Designing a minibinder against a Sphingomonas antitoxin

Target, an antitoxin from Sphingomonas: MQSISISEARANMKALVDRVVADKAPVAITRQKGEGAVLISESEWASIEETLYLLQSPANARELLASIAELDAGKGSERDLIEP

Starting binder: SAEAAIQKLIKLLKNLITIFQIMPLDSEMLDNAEEFLEEAGELFEAIVKRIEDEEARKELKEEWEENHKEAKEALEKARERVEEEERRRRRKHQ

Here is the predicted structure of the unmutated complex.
Amino acid sequence: MQSISISEARANMKALVDRVVADKAPVAITRQKGEGAVLISESEWASIEETLYLLQSPANARELLASIAELDAGKGSERDLIEP
Amino acid sequence: SAEAAIQKLIKLLKNLITIFQIMPLDSEMLDNAEEFLEEAGELFEAIVKRIEDEEARKELKEEWEENHKEAKEALEKARERVEEEERRRRRKHQ
């Protein structure tokens, strides 16, 4: 993860937000004293929240994987229509 | 479609890498993540075999392998932190 000092973030806040949104990649904001922060776009945060449900239980993870398997298997596959 | 399903799986890996790097997790969450990574790998292999375009299959396999390896490495680092904390607590408890 890229990092930037809080002084640089303050000086370039608009450009930093625009970059984070465009790149869809979070940036760490560091301080000399104390805990830093992470800047993340709204869309990337929403994506992270969806993924966090996987970690809550094995059942959630298996349900998601099953839905992906069903999407892939698609009943409308062109292969189902093939006759030699 | 097979390609859409694979791209969704790869996005989940990328999100997990971010989560492992920036979020505090406990051993239960890490166990759930490890199980997911194994099962996602099995699903990926089942899906990627159905991609007829040889170049597309190769590119997706390379992208998968890179992200899957990185996710496993990030998981291991997160697990080491949790296990060290548990060992310290156990010594303190005795």
């Amino acid at each position: 993860m890229q990092s930037i000092s809080i002084s640089e973030a303050r000086a370039n806040m608009k450009a930093l937000v625009d970059r984070v949104v465009a790149d869809k990649a979070p940036v760490a904001i560091t301080r000399q004293k104390g805990e830093g922060a992470v800047l993340i776009s709204e869309s990337e945060w929403a994506s992270i929240e969806e993924t966090l449900y996987l970690l809550q239980s094995p059942a959630n993870a298996r349900e998601l994987l099953a839905s992906i398997a069903e999407l892939d298997a698609g009943k409308g596959s062109e292969r189902d229509l093939i006759e030699p | 479609s097979a390609e859409a399903a694979i791209q969704k799986l790869i996005k989940l890996l990328k999100n997990l890498i971010t989560i492992f790097q920036i979020m505090p997790l406990d051993s239960e969450m890490l166990d759930n993540a490890e199980e997911f990574l194994e099962e996602a790998g099995e699903l990926f292999e089942a899906i990627v075999k159905r991609i007829e375009d040889e170049e597309a299959r190769k590119e997706l396999k390379e992208e998968w392998e890179e992200n899957h390896k990185e996710a496993k490495e990030a998981l291991e680092k997160a697990r080491e932190r949790v296990e060290e904390e548990e060992r310290r607590r156990r010594r303190k408890h005795q």

All structures and outcomes described here are computed predictions that have not been verified by measurement.

1. Introducing K58R is predicted to leave binding to the target intact. Position 58 lies in the binder's third helix, where neither lysine nor arginine makes a steady contact with the target. The replacement preserves a positive charge away from the interface, and the starting design remains the running best.

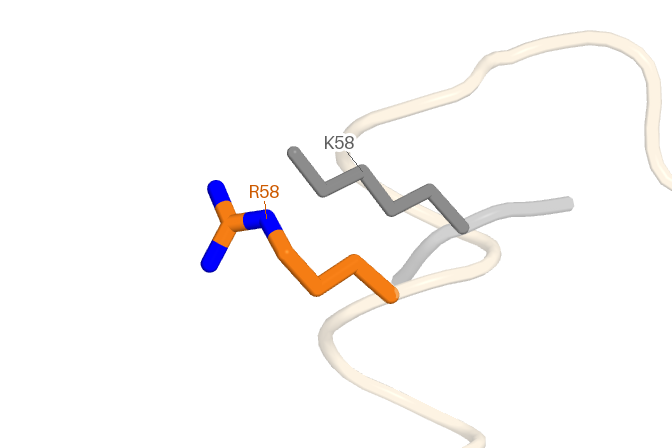
K58R is shown with the old side chain in gray and the new one in orange; target residues, blue in these close-ups, are too distant to appear here. These views use one predicted model apiece and draw its polar contacts as dashes; a bond that most other predictions lack is treated as absent in the text.

2. L25Q appears, in the model, to have no effect on binding. Leu25, in the loop after the binder's first helix, only grazes target Leu55, and the polar glutamine has no lasting contact at all. So marginal a hydrophobic contact probably contributes little. The replacement is not kept.

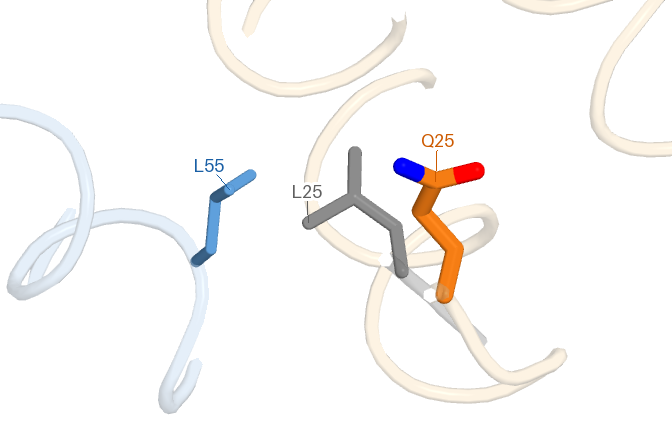
L25Q is shown with target Leu55.

3. L9R+A40S+I47M+R50Q is compared with the running best, and the predicted advantage in binding goes to the running best. In the binder's first helix, Arg9 still lies against target Ile68, but brings a charge to a hydrophobic contact. In the second helix, Ser40 loses alanine's light touch on target Leu65, Met47 stays against target Asp72, and Gln50 gives up arginine's salt bridge to that aspartate. More polar side chains facing the target's isoleucine and leucine could explain the decline, although the four replacements cannot be judged separately. None is kept.

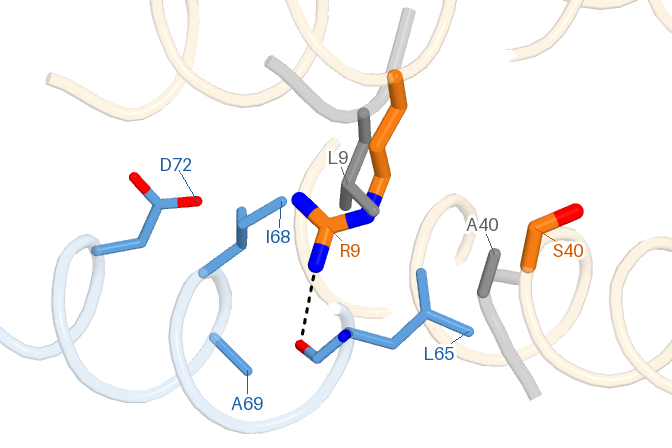
L9R and A40S are shown with target Leu65, Ile68, Ala69 and Asp72.

4. With R50I, the modelled binder holds the target about as firmly. Isoleucine cannot form the salt bridge that binder Arg50 makes with target Asp72, and it scarcely reaches that residue. The charge pair therefore seems dispensable, which makes its loss an unlikely sole cause of the decline in variant 3. Arg50 stays.

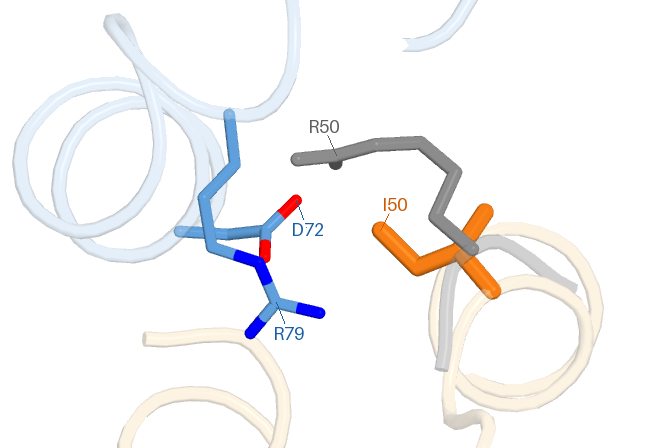
R50I is shown with target Asp72 and Arg79.

5. I47V is evaluated for its effect on binding, and the prediction is neutral. Valine is one methyl group smaller than isoleucine, yet it rests against target Asp72 from the binder's second helix as before. That extra carbon apparently adds little here, and the running best is unchanged.

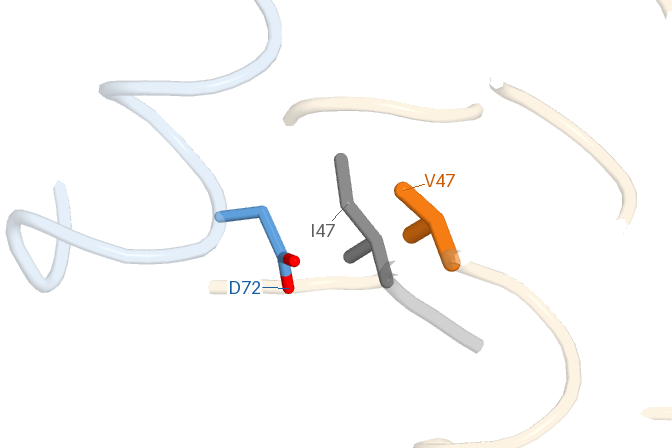
I47V is shown with target Asp72.

6. Introducing A5S+N15L+N32H+L43T is expected to leave binding about where it was. Binder Asn15, in the first helix, hydrogen-bonds to target Ser47 and Thr51, whereas leucine merely sits against Ser47. In the second helix, Thr43 retains little of leucine's packing on target Leu65, Ile68 and Ala69, while His32 preserves asparagine's hydrogen bond to the backbone of target Leu55. Binder Ser5 trades alanine's contact with target Asp72 for a hydrogen bond to the backbone of target Ile68. Elsewhere, binder Thr18 gains a hydrogen bond to target Glu44 as binder Lys11 loses its salt bridge there. Gains may be offsetting losses, and the variant is set aside.

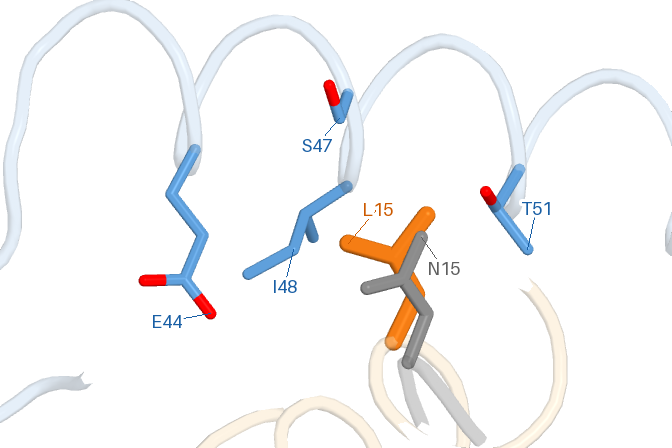
N15L is shown with target Glu44, Ser47, Ile48 and Thr51.

7. S1Q appears to have no effect on predicted binding. At the binder's amino terminus, serine brushes target Leu71 and Asp72, while the glutamine residue forms a backbone-to-backbone hydrogen bond with Leu71. That bond does not use the new side chain, and it may be worth little at an exposed chain end. Ser1 stays.

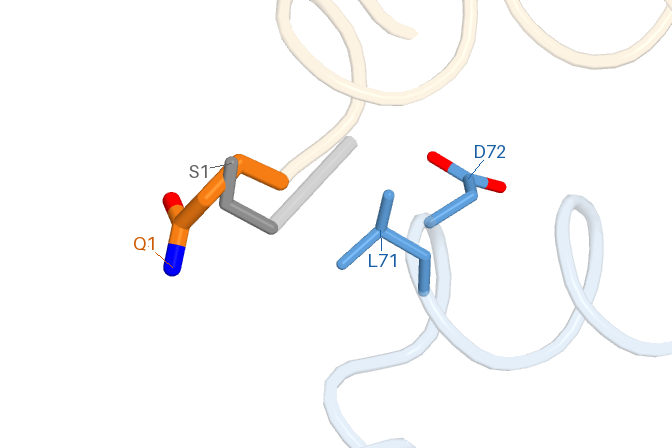
S1Q is shown with target Leu71 and Asp72.

8. I22M+A33R+F36H+E39D is set against the running best, and the running best has a large predicted advantage in binding. Phe36, in the binder's second helix, covers target Leu54, Ala61 and Leu65; the smaller, more polar histidine keeps only Ala61. Binder Arg33 reaches farther than alanine, lying against target Leu55 and hydrogen-bonding to its backbone, while binder Met29 loses its packing there and Asn32 its hydrogen bond. Binder Met22 keeps the contact with target Met1, and Asp39, like the glutamate before it, only skims target Leu65. Poorer coverage of the target's leucines is a plausible cause, but no single replacement is isolated. All four are discarded.

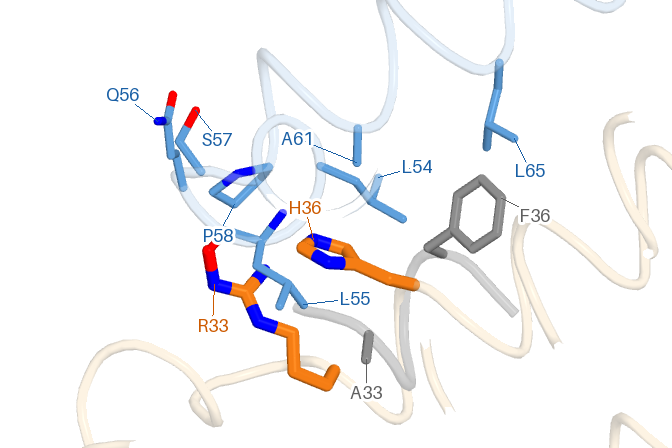
F36H and A33R are shown with target Leu54, Leu55, Gln56, Ser57, Pro58, Ala61 and Leu65.

9. With K11E+L12M+N15Q+L43F, the binder is predicted to hold the target far less firmly. Reversing the charge at binder position 11 removes the salt bridge to target Glu44 and may introduce repulsion. Binder Met12 keeps target Leu64 but loses Thr51, and the longer Gln15 keeps a hydrogen bond to Thr51 but none to Ser47. Binder Phe43 touches target Ile68 and Ala69 but no longer Leu65. Variant 6 gives up similar contacts without a penalty, so the losses alone do not explain this result; the added negative charge or the bulkier side chains may matter more. The variant is dropped.

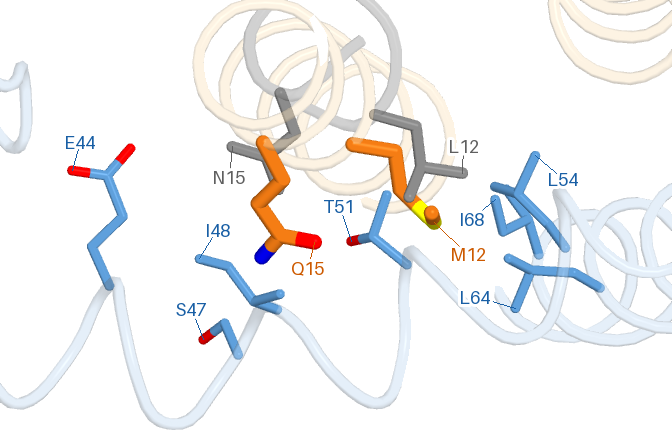
N15Q and L12M are shown with target Glu44, Ser47, Ile48, Thr51, Leu54, Leu64 and Ile68.

10. I19V+L43D+I47T+R50K is assessed for binding, and the prediction is unfavorable. Ile19, in the binder's first helix, spans target Ile48, Thr51 and Leu52, but valine falls short of Leu52. Binder Asp43 loses most of leucine's packing and puts a carboxylate beside target Leu65. Binder Thr47 still touches target Asp72, and Lys50 preserves the salt bridge to it. Since threonine is tolerated at position 43 in variant 6, the aspartate's charge and the shorter side chain at 19 are reasonable suspects, though neither is tested alone. Nothing is carried forward.

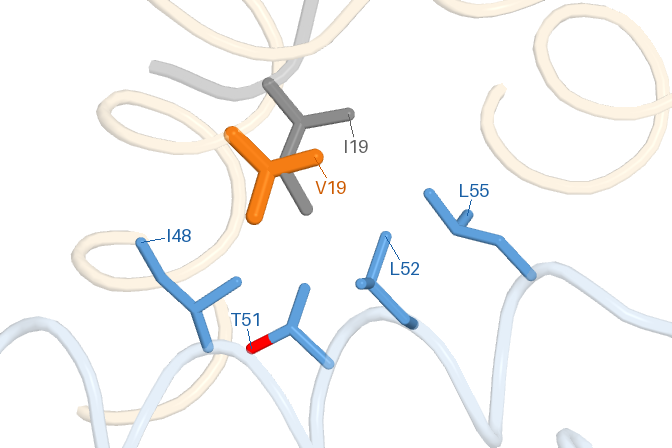
I19V is shown with target Ile48, Thr51, Leu52 and Leu55.

11. Introducing A5V+L12K+A33G+E35M is predicted to leave binding essentially unchanged. Binder Val5 extends alanine's contact with target Asp72 to Ile68 and Leu71. Binder Lys12 loses target Thr51 but still meets Leu64, presumably through its hydrocarbon stem. In the second helix, Gly33 is as marginal to target Leu55 as alanine was, and Met35 exchanges a salt bridge with target Arg62 for packing against Pro58 and Arg62. The new packing may balance what is lost, and the starting design remains the running best.

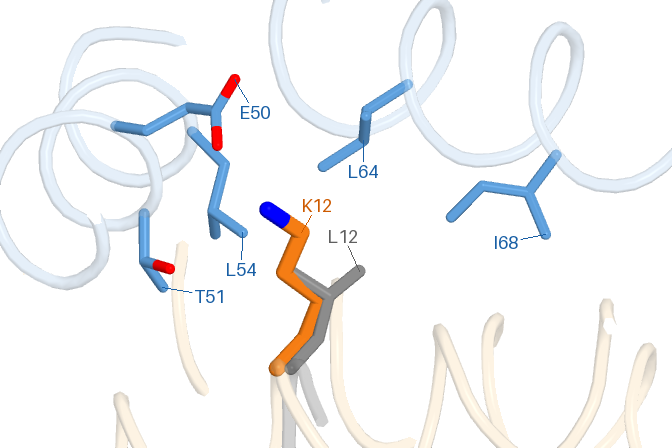
L12K is shown with target Glu50, Thr51, Leu54, Leu64 and Ile68.

12. A40I appears, by prediction, to improve binding. Position 40, in the binder's second helix, lies near target Leu65, which both alanine and isoleucine touch only lightly. Elsewhere, binder Ile19 gains target Leu55, Met23 gains target Trp45 and Lys11 gains target Pro84, while binder Leu12 and Leu16 lose target Thr51 and Asn32 loses its packing on target Leu55. The larger hydrophobic side chain may adjust how the binder's helices sit. The contacts do not settle the cause, however, since the Ile19 and Met23 gains also occur in variant 3. A40I is kept, and this variant becomes the running best.

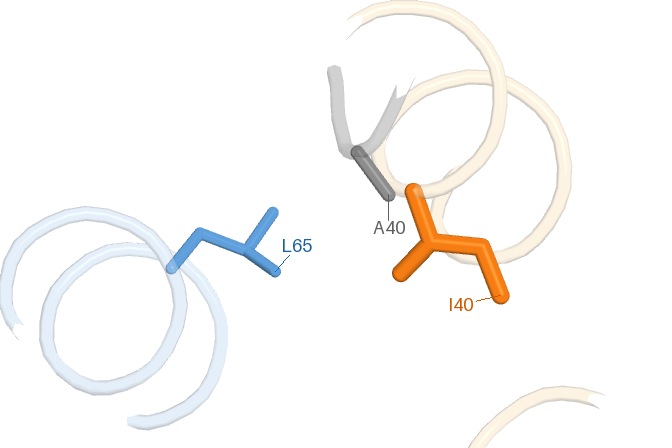
A40I is shown with target Leu65.

13. A4L is compared with the new running best, and predicted binding is a tie. Near the start of the binder's first helix, both alanine and leucine lie against target Leu71. Binder Lys8 picks up a contact with the same leucine, while Lys11 loses target Pro84. Extra hydrophobic bulk at position 4 seems insufficient by itself, and it is not adopted here.

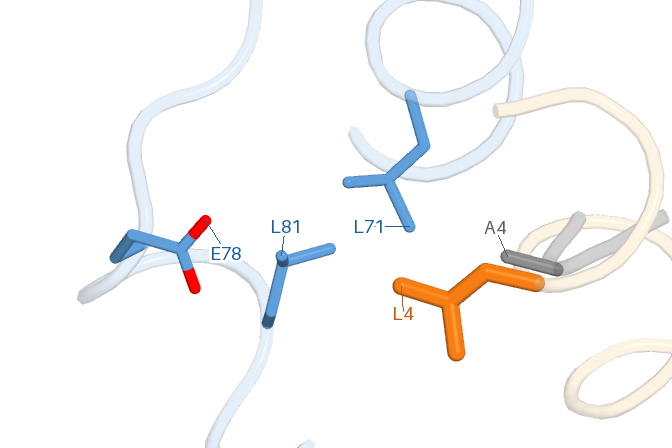
A4L is shown with target Leu71, Glu78 and Leu81.

14. With A2S+A4L+K8I+A74E, the binder is predicted to hold the target more firmly. Binder Ser2 forms a hydrogen bond with target Asp72, which alanine only grazed, and Leu4 again meets target Leu71. Binder Ile8 gives up lysine's contact with target Leu81 but keeps Ile68, now presenting an uncharged, hydrophobic side chain to it. Glu74, in the binder's third helix, is out of contact with the target, as alanine was. The new hydrogen bond and the better chemical match at position 8 are plausible contributors. A4L is neutral alone, but the others are not separated. All four join A40I in the running best.

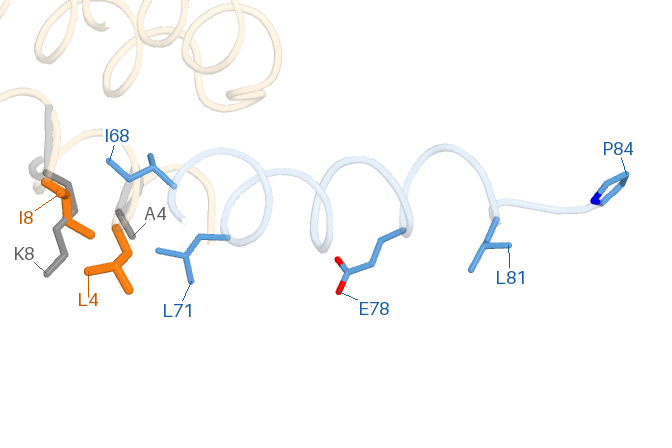
K8I and A4L are shown with target Ile68, Leu71, Glu78, Leu81 and Pro84.

15. M23L is evaluated, and the computed effect on binding is neutral. From the loop after the binder's first helix, methionine reaches target Trp45 and Leu52. The shorter leucine keeps only Leu52, and binder Ile19 also loses target Leu55. Neither lost contact seems essential, which further weakens them as explanations for the gain from A40I. Met23 stays.

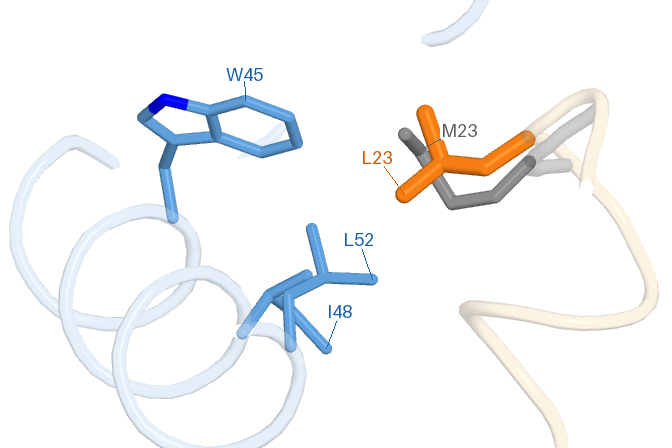
M23L is shown with target Trp45, Ile48 and Leu52.

16. Introducing N32V is expected to leave binding intact. Asn32, in the binder's second helix, hydrogen-bonds to the backbone of target Leu55, whereas valine makes a nonpolar contact with that residue. Binder Leu4, Lys11 and Ile22 also pick up contacts, while Ile19 loses target Leu55. Packing can apparently stand in for the hydrogen bond, but it offers no advantage, and Asn32 stays.

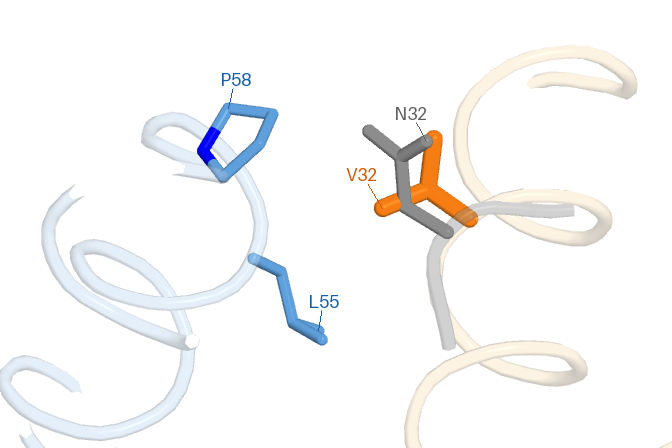
N32V is shown with target Leu55 and Pro58.

The best design overall is variant 14, which carries A2S+A4L+K8I+A40I+A74E. It is predicted to bind far better than the starting design, and its interface is modelled with confidence.

Final binder: SSELAIQILIKLLKNLITIFQIMPLDSEMLDNAEEFLEEIGELFEAIVKRIEDEEARKELKEEWEENHKEAKEELEKARERVEEEERRRRRKHQ

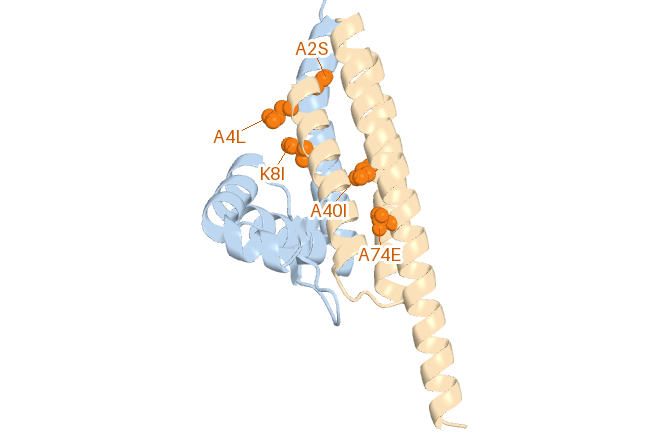
The final complex is shown with the target in pale blue, the binder in pale orange and the side chains that differ from the start as orange spheres.

For this target, the predictions favor hydrophobic side chains along the binder's first two helices. Binder Leu16, Ile19, Met23, Met29 and Phe36 cover the target's Ile48, Leu52, Leu55, Ala61 and Leu65, while binder Leu4, Ile8, Leu9, Leu12 and Leu43 cover its Leu64, Leu65, Ile68 and Leu71. Isoleucine at binder position 40 is the only replacement predicted to help on its own. Among the polar contacts, the favored design has a small hydrogen-bond donor at position 2 for target Asp72, a positive charge at 11 for target Glu44, and asparagine at 15 for target Ser47 and Thr51, although the last two contacts can be lost amid other changes. Binder positions 1, 23, 25, 32, 47, 50 and 58 each accept the single replacement tried.

The predictions argue against new charges at binder positions 9, 33 and 43, a negative charge at 11, and smaller or more polar side chains at 19 and 36. Each of these warnings comes from a variant with several replacements, so it marks a likely risk without establishing an individual cause.